The target is a STAS/SEC14 domain-containing protein from Planctomycetia, and the sequence used here may be a single domain of it. Its binding site is a patch of helices and adjoining loops that offers aromatic side chains alongside exposed backbone groups.

Target sequence: MRSSQPVKKHIQLHTFVAANAKHMIAKEFKPSKIEFAAIVYELGEVGDEFEVVAIKFMGEYGYGSAGNGDAAYMIAIRDYIVTCVLPSALIFDLRELEYEWGSAIWDMFRCDEPFATIVSERCNGFLTCGVAKPMFDDVDAALDYLRPRAIQYRTSLSE

The starting design was a helical minibinder of 84 residues: SNKKEIIKKLKKQLKKLIKYIEKILKEEGDKLSEEQKEFLKAVISMLNAQIKFMDKRPDLTENEIKAVYDEKERLIKMIKEELN

Backbone model:
Amino acid sequence: MRSSQPVKKHIQLHTFVAANAKHMIAKEFKPSKIEFAAIVYELGEVGDEFEVVAIKFMGEYGYGSAGNGDAAYMIAIRDYIVTCVLPSALIFDLRELEYEWGSAIWDMFRCDEPFATIVSERCNGFLTCGVAKPMFDDVDAALDYLRPRAIQYRTSLSE
Amino acid sequence: SNKKEIIKKLKKQLKKLIKYIEKILKEEGDKLSEEQKEFLKAVISMLNAQIKFMDKRPDLTENEIKAVYDEKERLIKMIKEELN
Repeated sequence: MRSSQPVKKHIQLHTFVAANAKHMIAKEFKPSKIEFAAIVYELGEVGDEFEVVAIKFMGEYGYGSAGNGDAAYMIAIRDYIVTCVLPSALIFDLRELEYEWGSAIWDMFRCDEPFATIVSERCNGFLTCGVAKPMFDDVDAALDYLRPRAIQYRTSLSE
Repeated sequence: SNKKEIIKKLKKQLKKLIKYIEKILKEEGDKLSEEQKEFLKAVISMLNAQIKFMDKRPDLTENEIKAVYDEKERLIKMIKEELN
């Protein structure tokens, strides 16, 4: 078996070390270990379709200020997806997010689009949180809630 | 130890803040919007979650103590801004 991967390592190391190494500290920028996935749902009548995006977050949200990087990342992902898709509504699927407490994430629920959350006991810290409402157990319930609100939101943008 | 005293004092501060917010809701609730009341209830829920976190852990790390303290300070600031 040919395991000759040392060149990749050395090239990456030289890139970081070669630039004034005595007076420079290189640190990897990784604000969060949370992962995301998104599903775009196309709804509505033929010729008058609209999108609802479900954004799923997975991983461990840090306690309090230790989760500030997680919150910033999740908000950035929301904004990126909104920019790319221009959805009429959002679903935050938090069922696989380990969350207990921390208020920085509250800013994710401050968005122009109507939204819904999907929660589980893994993110039980949201169960009493008014800013994360409305909360549902599954995607279908969230979509049923959002359909009329997405239509209304879409109409308000045309006016 | 000094650490145990810091944790005990911090829990006491969280509980006092909860009582302060509960007093606002009870005595001045009629003057608050529904949004303001929901915000204050969310803050109480967050403070209770911090207390439960501390109660479940017999020995908090310094980073965990800092996380609780920083969150408390953030919540105090948010209350002041919301009620102005």

All structures and binding outcomes described here were computed, and none was measured in an experiment.

At the start, the binder met the target with its second and third helices. Binder residues Phe39, Ala42, Val43, Leu75 and Met78 gathered around the target's Trp106, while Ala49, Gln50, Phe53 and Val68 lay against the target's Trp101. The binder's Met46 reached both tryptophans, and its Glu71 and Arg74 hydrogen-bonded to the target's Ser103. Each candidate was made from the best design so far, called the reference, and compared with it.

Checked in silico, F53L+A67T looked like a large step down in binding. In the reference, Phe53 on the binder's second helix rested against the target's Tyr63 and Trp101, and Ala67 on the third helix only grazed Trp101 and the target stretch from Tyr63 to Ala66. The candidate could not be placed reliably on the target, so there were no new contacts to read. Losing an aromatic ring or crowding that stretch with a branched threonine could each have hurt, and the pair could not separate them.

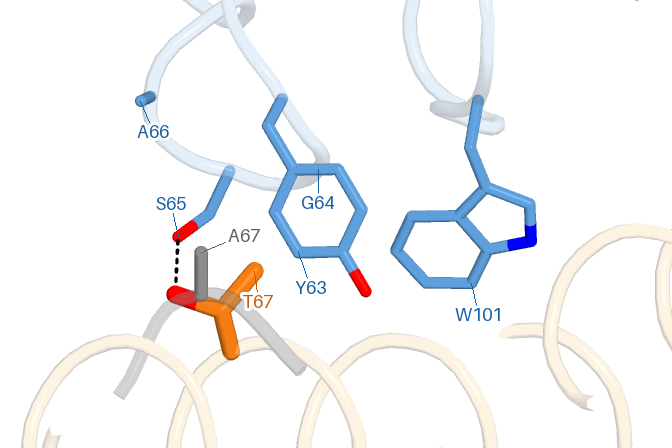
A67T is shown near target Tyr63, Gly64, Ser65, Ala66 and Trp101, with the old side chain gray, the new one orange and the target's residues blue. Only one of the repeated predictions is pictured each time, with dashes for its possible hydrogen bonds; the text follows the consensus of the predictions, so the two can differ.

Swapping in E38D left predicted binding about the same. Neither glutamate nor the shorter aspartate made a lasting target contact from this spot on the second helix, which probably explains the indifference. The starting design remained the reference.

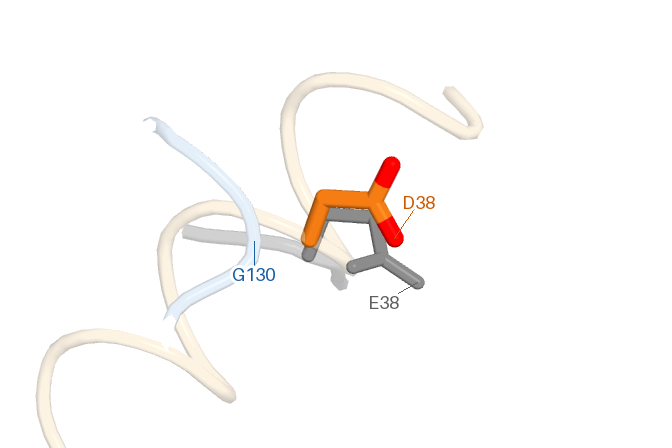
E38D is shown with target Gly130.

If E71Q was made, the binder was predicted to bind far worse. Glu71, on the third helix, had lain against target Trp101, Gly102 and Ser103, hydrogen-bonding to both the backbone and the side chain of Ser103. With glutamine, no dependable binding arrangement emerged. Because the two residues are nearly the same size, the likely cause was the loss of the carboxylate, a strong acceptor for backbone NH and hydroxyl groups.

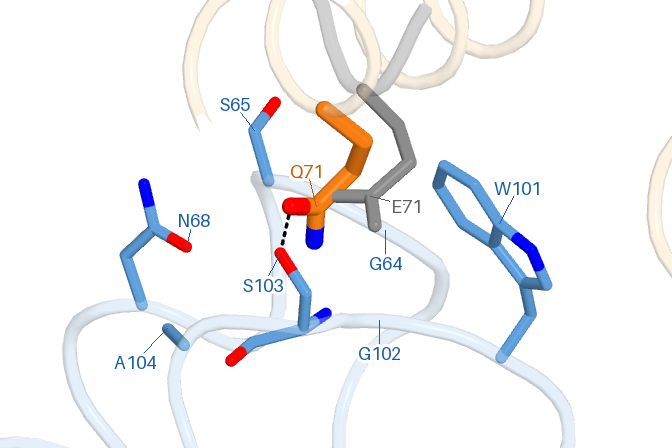
E71Q is shown among target Gly64, Ser65, Trp101, Gly102 and Ser103.

With A42S introduced, the computed affinity rose. Serine kept the contact that alanine had made from the second helix to target Trp106 and added a hydrogen bond to the backbone of target Gly130. Nearby, the binder's Glu38 now touched Gly130 and formed a salt bridge with target Lys133. A hydroxyl seemed to suit this position because it could reach a polar partner while adding little bulk. This candidate became the reference.

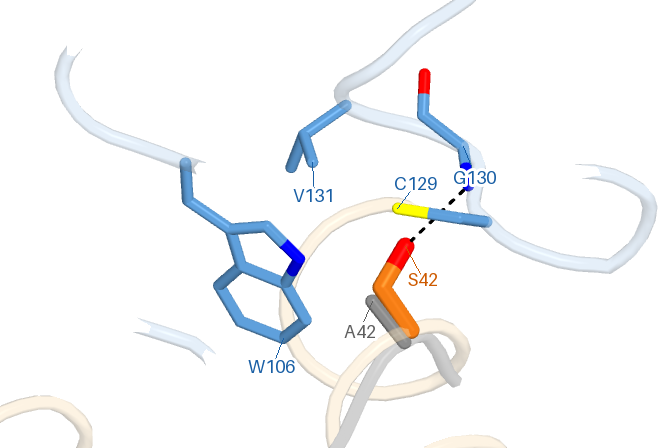
A42S is shown with target Trp106, Cys129, Gly130 and Val131.

With A49G in place, the modelled binder appeared to underperform the reference. Alanine's methyl group had sat against target Trp101, whereas glycine hardly reached the ring, and a hydrogen bond from binder Arg57 to target Tyr63 disappeared. Glycine also favors helices less than alanine does, so both packing and the stability of the second helix may have suffered.

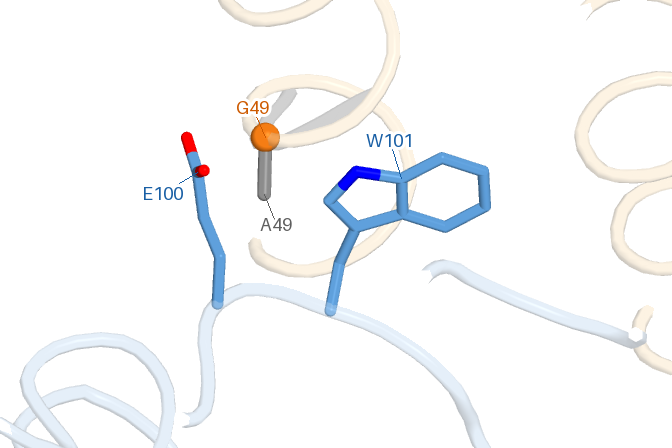
A49G is shown beside target Glu100 and Trp101.

When the binder acquired M46Y, the complex was predicted to be far less stable. Methionine had spanned target Trp101, Gly102, Ser103 and Trp106. Tyrosine kept the last three and reached Cys129, but gave up Trp101. The binder's Ala49 also lost Trp101, and Arg57 lost its bond to Tyr63. The rigid ring was probably too bulky for this central position and disturbed the packing around it.

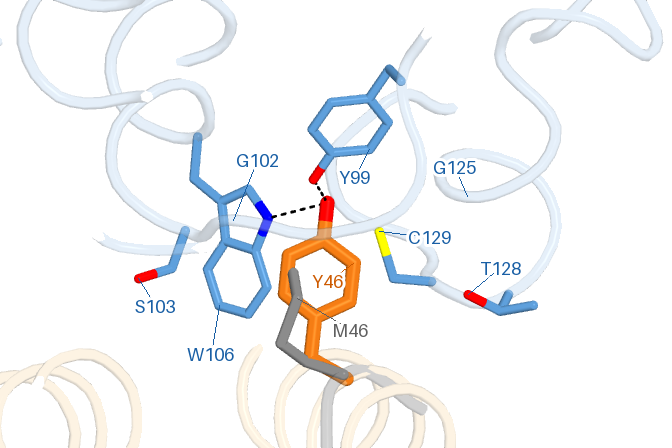
M46Y is shown with target Gly102, Ser103, Trp106 and Cys129.

Evaluated computationally, F53S looked like a downgrade. Serine still touched target Trp101 and even hydrogen-bonded to it, but it could not reach Tyr63 as phenylalanine had. The binder's Arg57 came to lie against Tyr63, while Ala49 lost contact with Trp101. The new polar bond apparently did not repay the loss of a ring that met both aromatic residues.

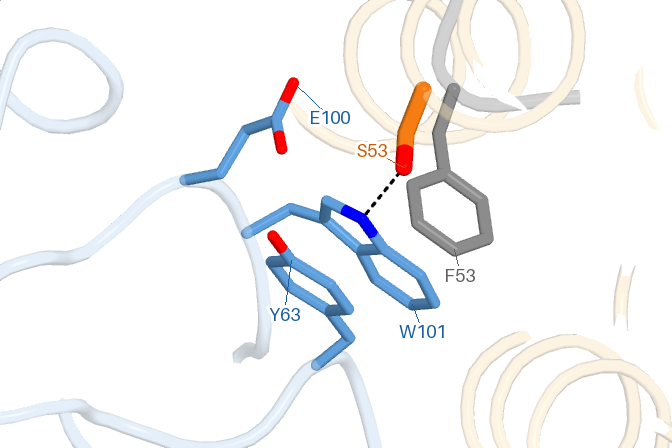
F53S is shown with target Tyr63, Glu100 and Trp101.

Substituting D70Q made the design a weaker predicted binder. On the third helix, aspartate and glutamine both touched and hydrogen-bonded to target Ser65. The mutation removed a negative charge and lengthened the side chain, but the contacts did not explain the decline.

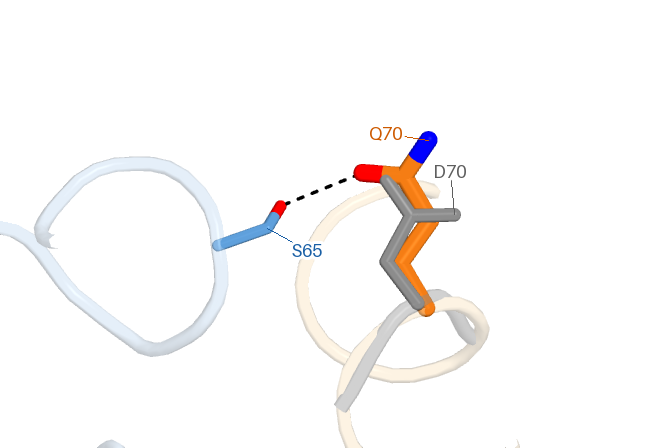
D70Q is shown next to target Ser65.

If F53M was made, the binder was expected to bind far worse. Methionine retained target Trp101 but lost Tyr63, the Arg57 bond to Tyr63 went too, and the binder's Met46 slipped off target Ser103. Together with the serine result, this suggested that position 53 needed a flat ring against both aromatics, and that hydrophobicity alone was not enough. Why methionine fared worse than serine was less clear.

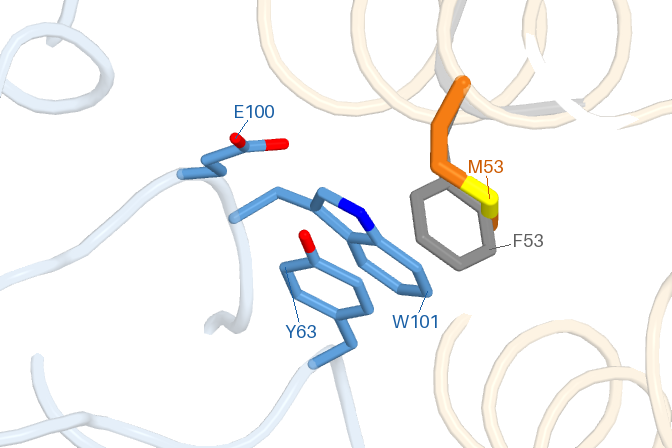
F53M is shown with target Tyr63, Glu100 and Trp101.

With M46L+V68A introduced, the predicted affinity fell. Leucine touched the same target residues as methionine, while alanine at position 68 on the third helix nearly lost valine's contact with Trp101. The binder's Ala67 gained a backbone hydrogen bond to target Ser65, but Asp70 lost its bond to Ser65, Arg57 its bond to Tyr63, and Leu75 its contact with Trp106. Thinner packing around Trp101 was a plausible cause, although neither mutation was tested alone.

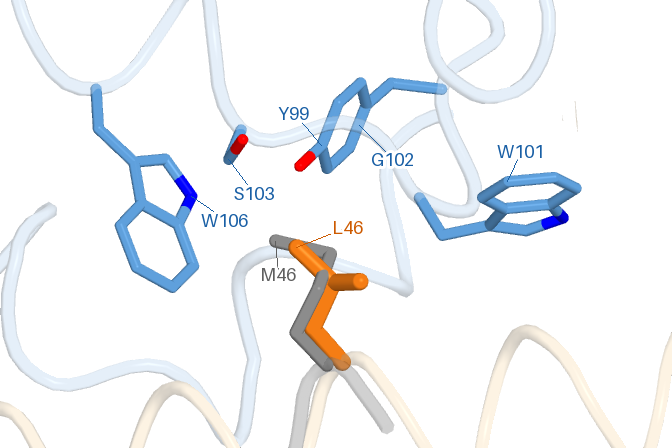
M46L is shown with target Trp101, Gly102, Ser103 and Trp106.

With S45G in place, the binder appeared to match the reference in the prediction. Serine on the second helix had hydrogen-bonded to the backbone of target Thr128, which glycine only brushed. Elsewhere, binder Lys56 gained a salt bridge to target Glu100, and Ala49 lost Trp101. Either the serine's bond mattered little or the changes offset one another. The reference still carried only A42S.

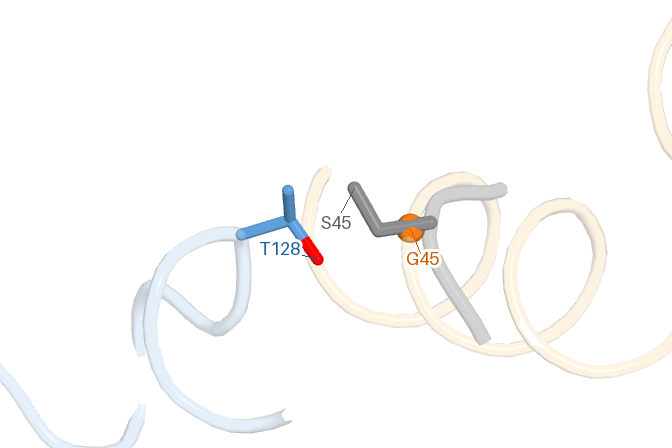
S45G is shown beside target Thr128.

Once the binder acquired E71D, the modelled complex was more stable. Aspartate preserved glutamate's contacts, including the hydrogen bonds to the backbone and side chain of target Ser103, and also touched Gly64. The binder's Ala67 formed a backbone-to-backbone hydrogen bond with target Ser65 and Leu75 reached Ser103, though Asp70 lost its bond to Ser65. Holding the same carboxylate on a shorter arm may have let the third helix settle closer. The new reference carried A42S+E71D.

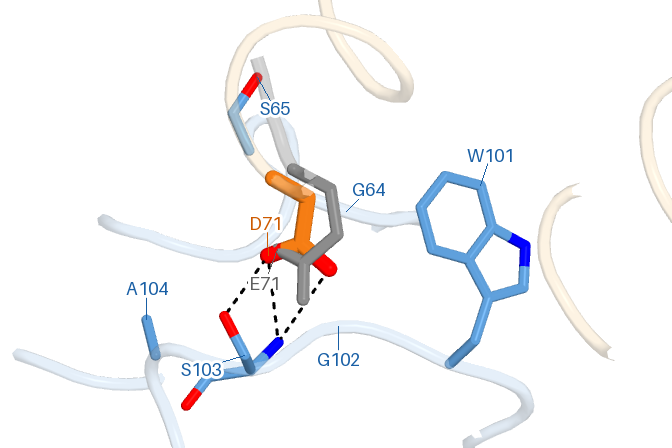
E71D is shown among target Gly64, Ser65, Trp101, Gly102 and Ser103.

Checked in silico, D71A looked like a severe downgrade. Alanine could not hydrogen-bond to target Ser103, and the binder shifted on the target, leaving residue 71 against Trp106. The binder's Phe39 and Ser42 left Trp106, with Phe39 moving to target Arg110 and Ser42 to Gly130. The carboxylate therefore seemed to help fix the position of the whole binder.

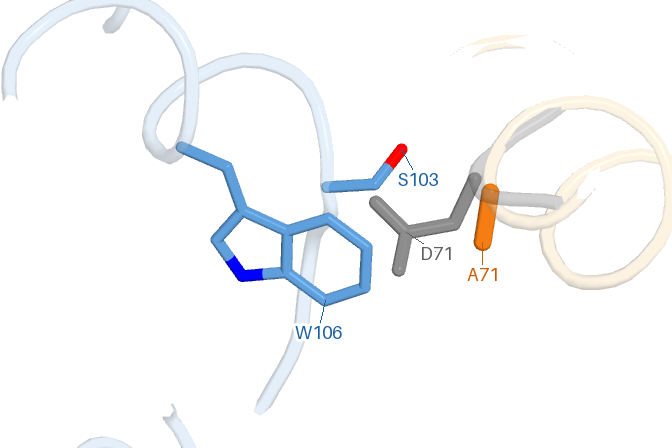
D71A is shown with target Ser103 and Trp106, with the old binder laid onto the new pose.

Swapping in M46N+Q50A made the design a stronger predicted binder. Asparagine still touched both target tryptophans and added a hydrogen bond to the backbone of Gly102, while alanine at position 50 kept glutamine's contact with Trp101. The binder's Ser42 reached target Cys129, and Glu82 formed a salt bridge with target Arg110, although Asp70 and Asp71 lost some packing against Ser65 and Ser103, respectively. A compact amide may have suited the exposed backbone between the tryptophans, but the credit could not be divided between the mutations. Both were carried into the new reference.

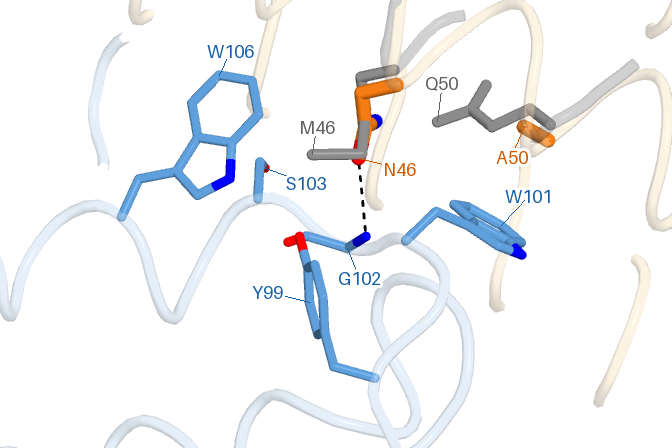
M46N+Q50A is shown with target Trp101, Gly102, Ser103 and Trp106.

If D71L was made, the binder was predicted to bind far worse. Aspartate had nestled against target Gly64, Trp101 and Gly102 while hydrogen-bonding to Ser103, and the leucine candidate found no trustworthy placement. Leucine has a similar branched shape but a nonpolar side chain, so this result agreed with glutamine and alanine in pointing to the carboxylate.

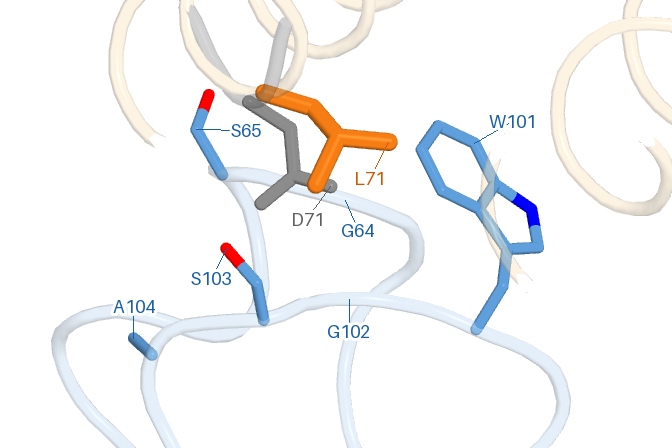
D71L is shown among target Gly64, Trp101, Gly102 and Ser103, with the variant laid onto the earlier design's pose.

The best design overall carried A42S+M46N+Q50A+E71D. It was predicted to bind far better than the start, and its interface was modelled with confidence.

Final sequence: SNKKEIIKKLKKQLKKLIKYIEKILKEEGDKLSEEQKEFLKSVISNLNAAIKFMDKRPDLTENEIKAVYDDKERLIKMIKEELN

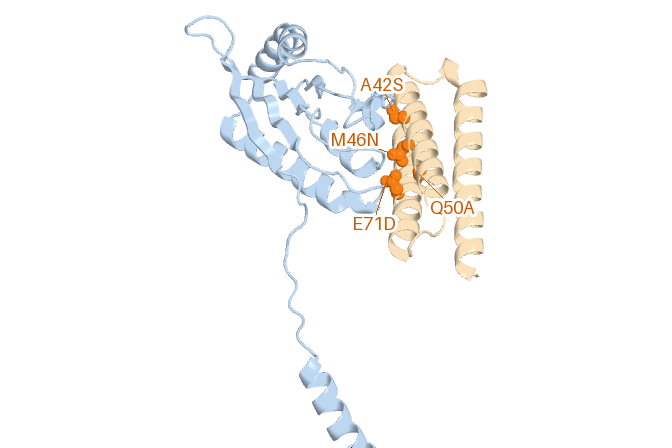
The whole final complex is shown with the target pale blue, the binder pale orange and the side chains that differ from the start as orange spheres.

For this target, the predictions favored a binder that surrounds two tryptophans and supplies short polar side chains to the nearby backbone. The clearest preference was for a carboxylate at binder position 71, facing target Ser103, with aspartate ahead of glutamate. Around target Trp101, they favored phenylalanine at 53, which also met Tyr63, and alanine over glycine at 49, with Val68 completing the packing. Binder Phe39, Val43 and Leu75 covered target Trp106, though they were never varied.

Serine was favored at binder position 42, near the backbone of target Gly130 and Val131, as was the pairing of asparagine at 46 with alanine at 50. In the final model, binder Glu38, Arg74 and Glu82 added salt bridges to target Lys133, Asp107 and Arg110, respectively, while position 45 had earlier tolerated glycine. The predictions argued against an uncharged residue at 71, a nonaromatic one at 53, a bulky ring at 46 and glutamine at 70.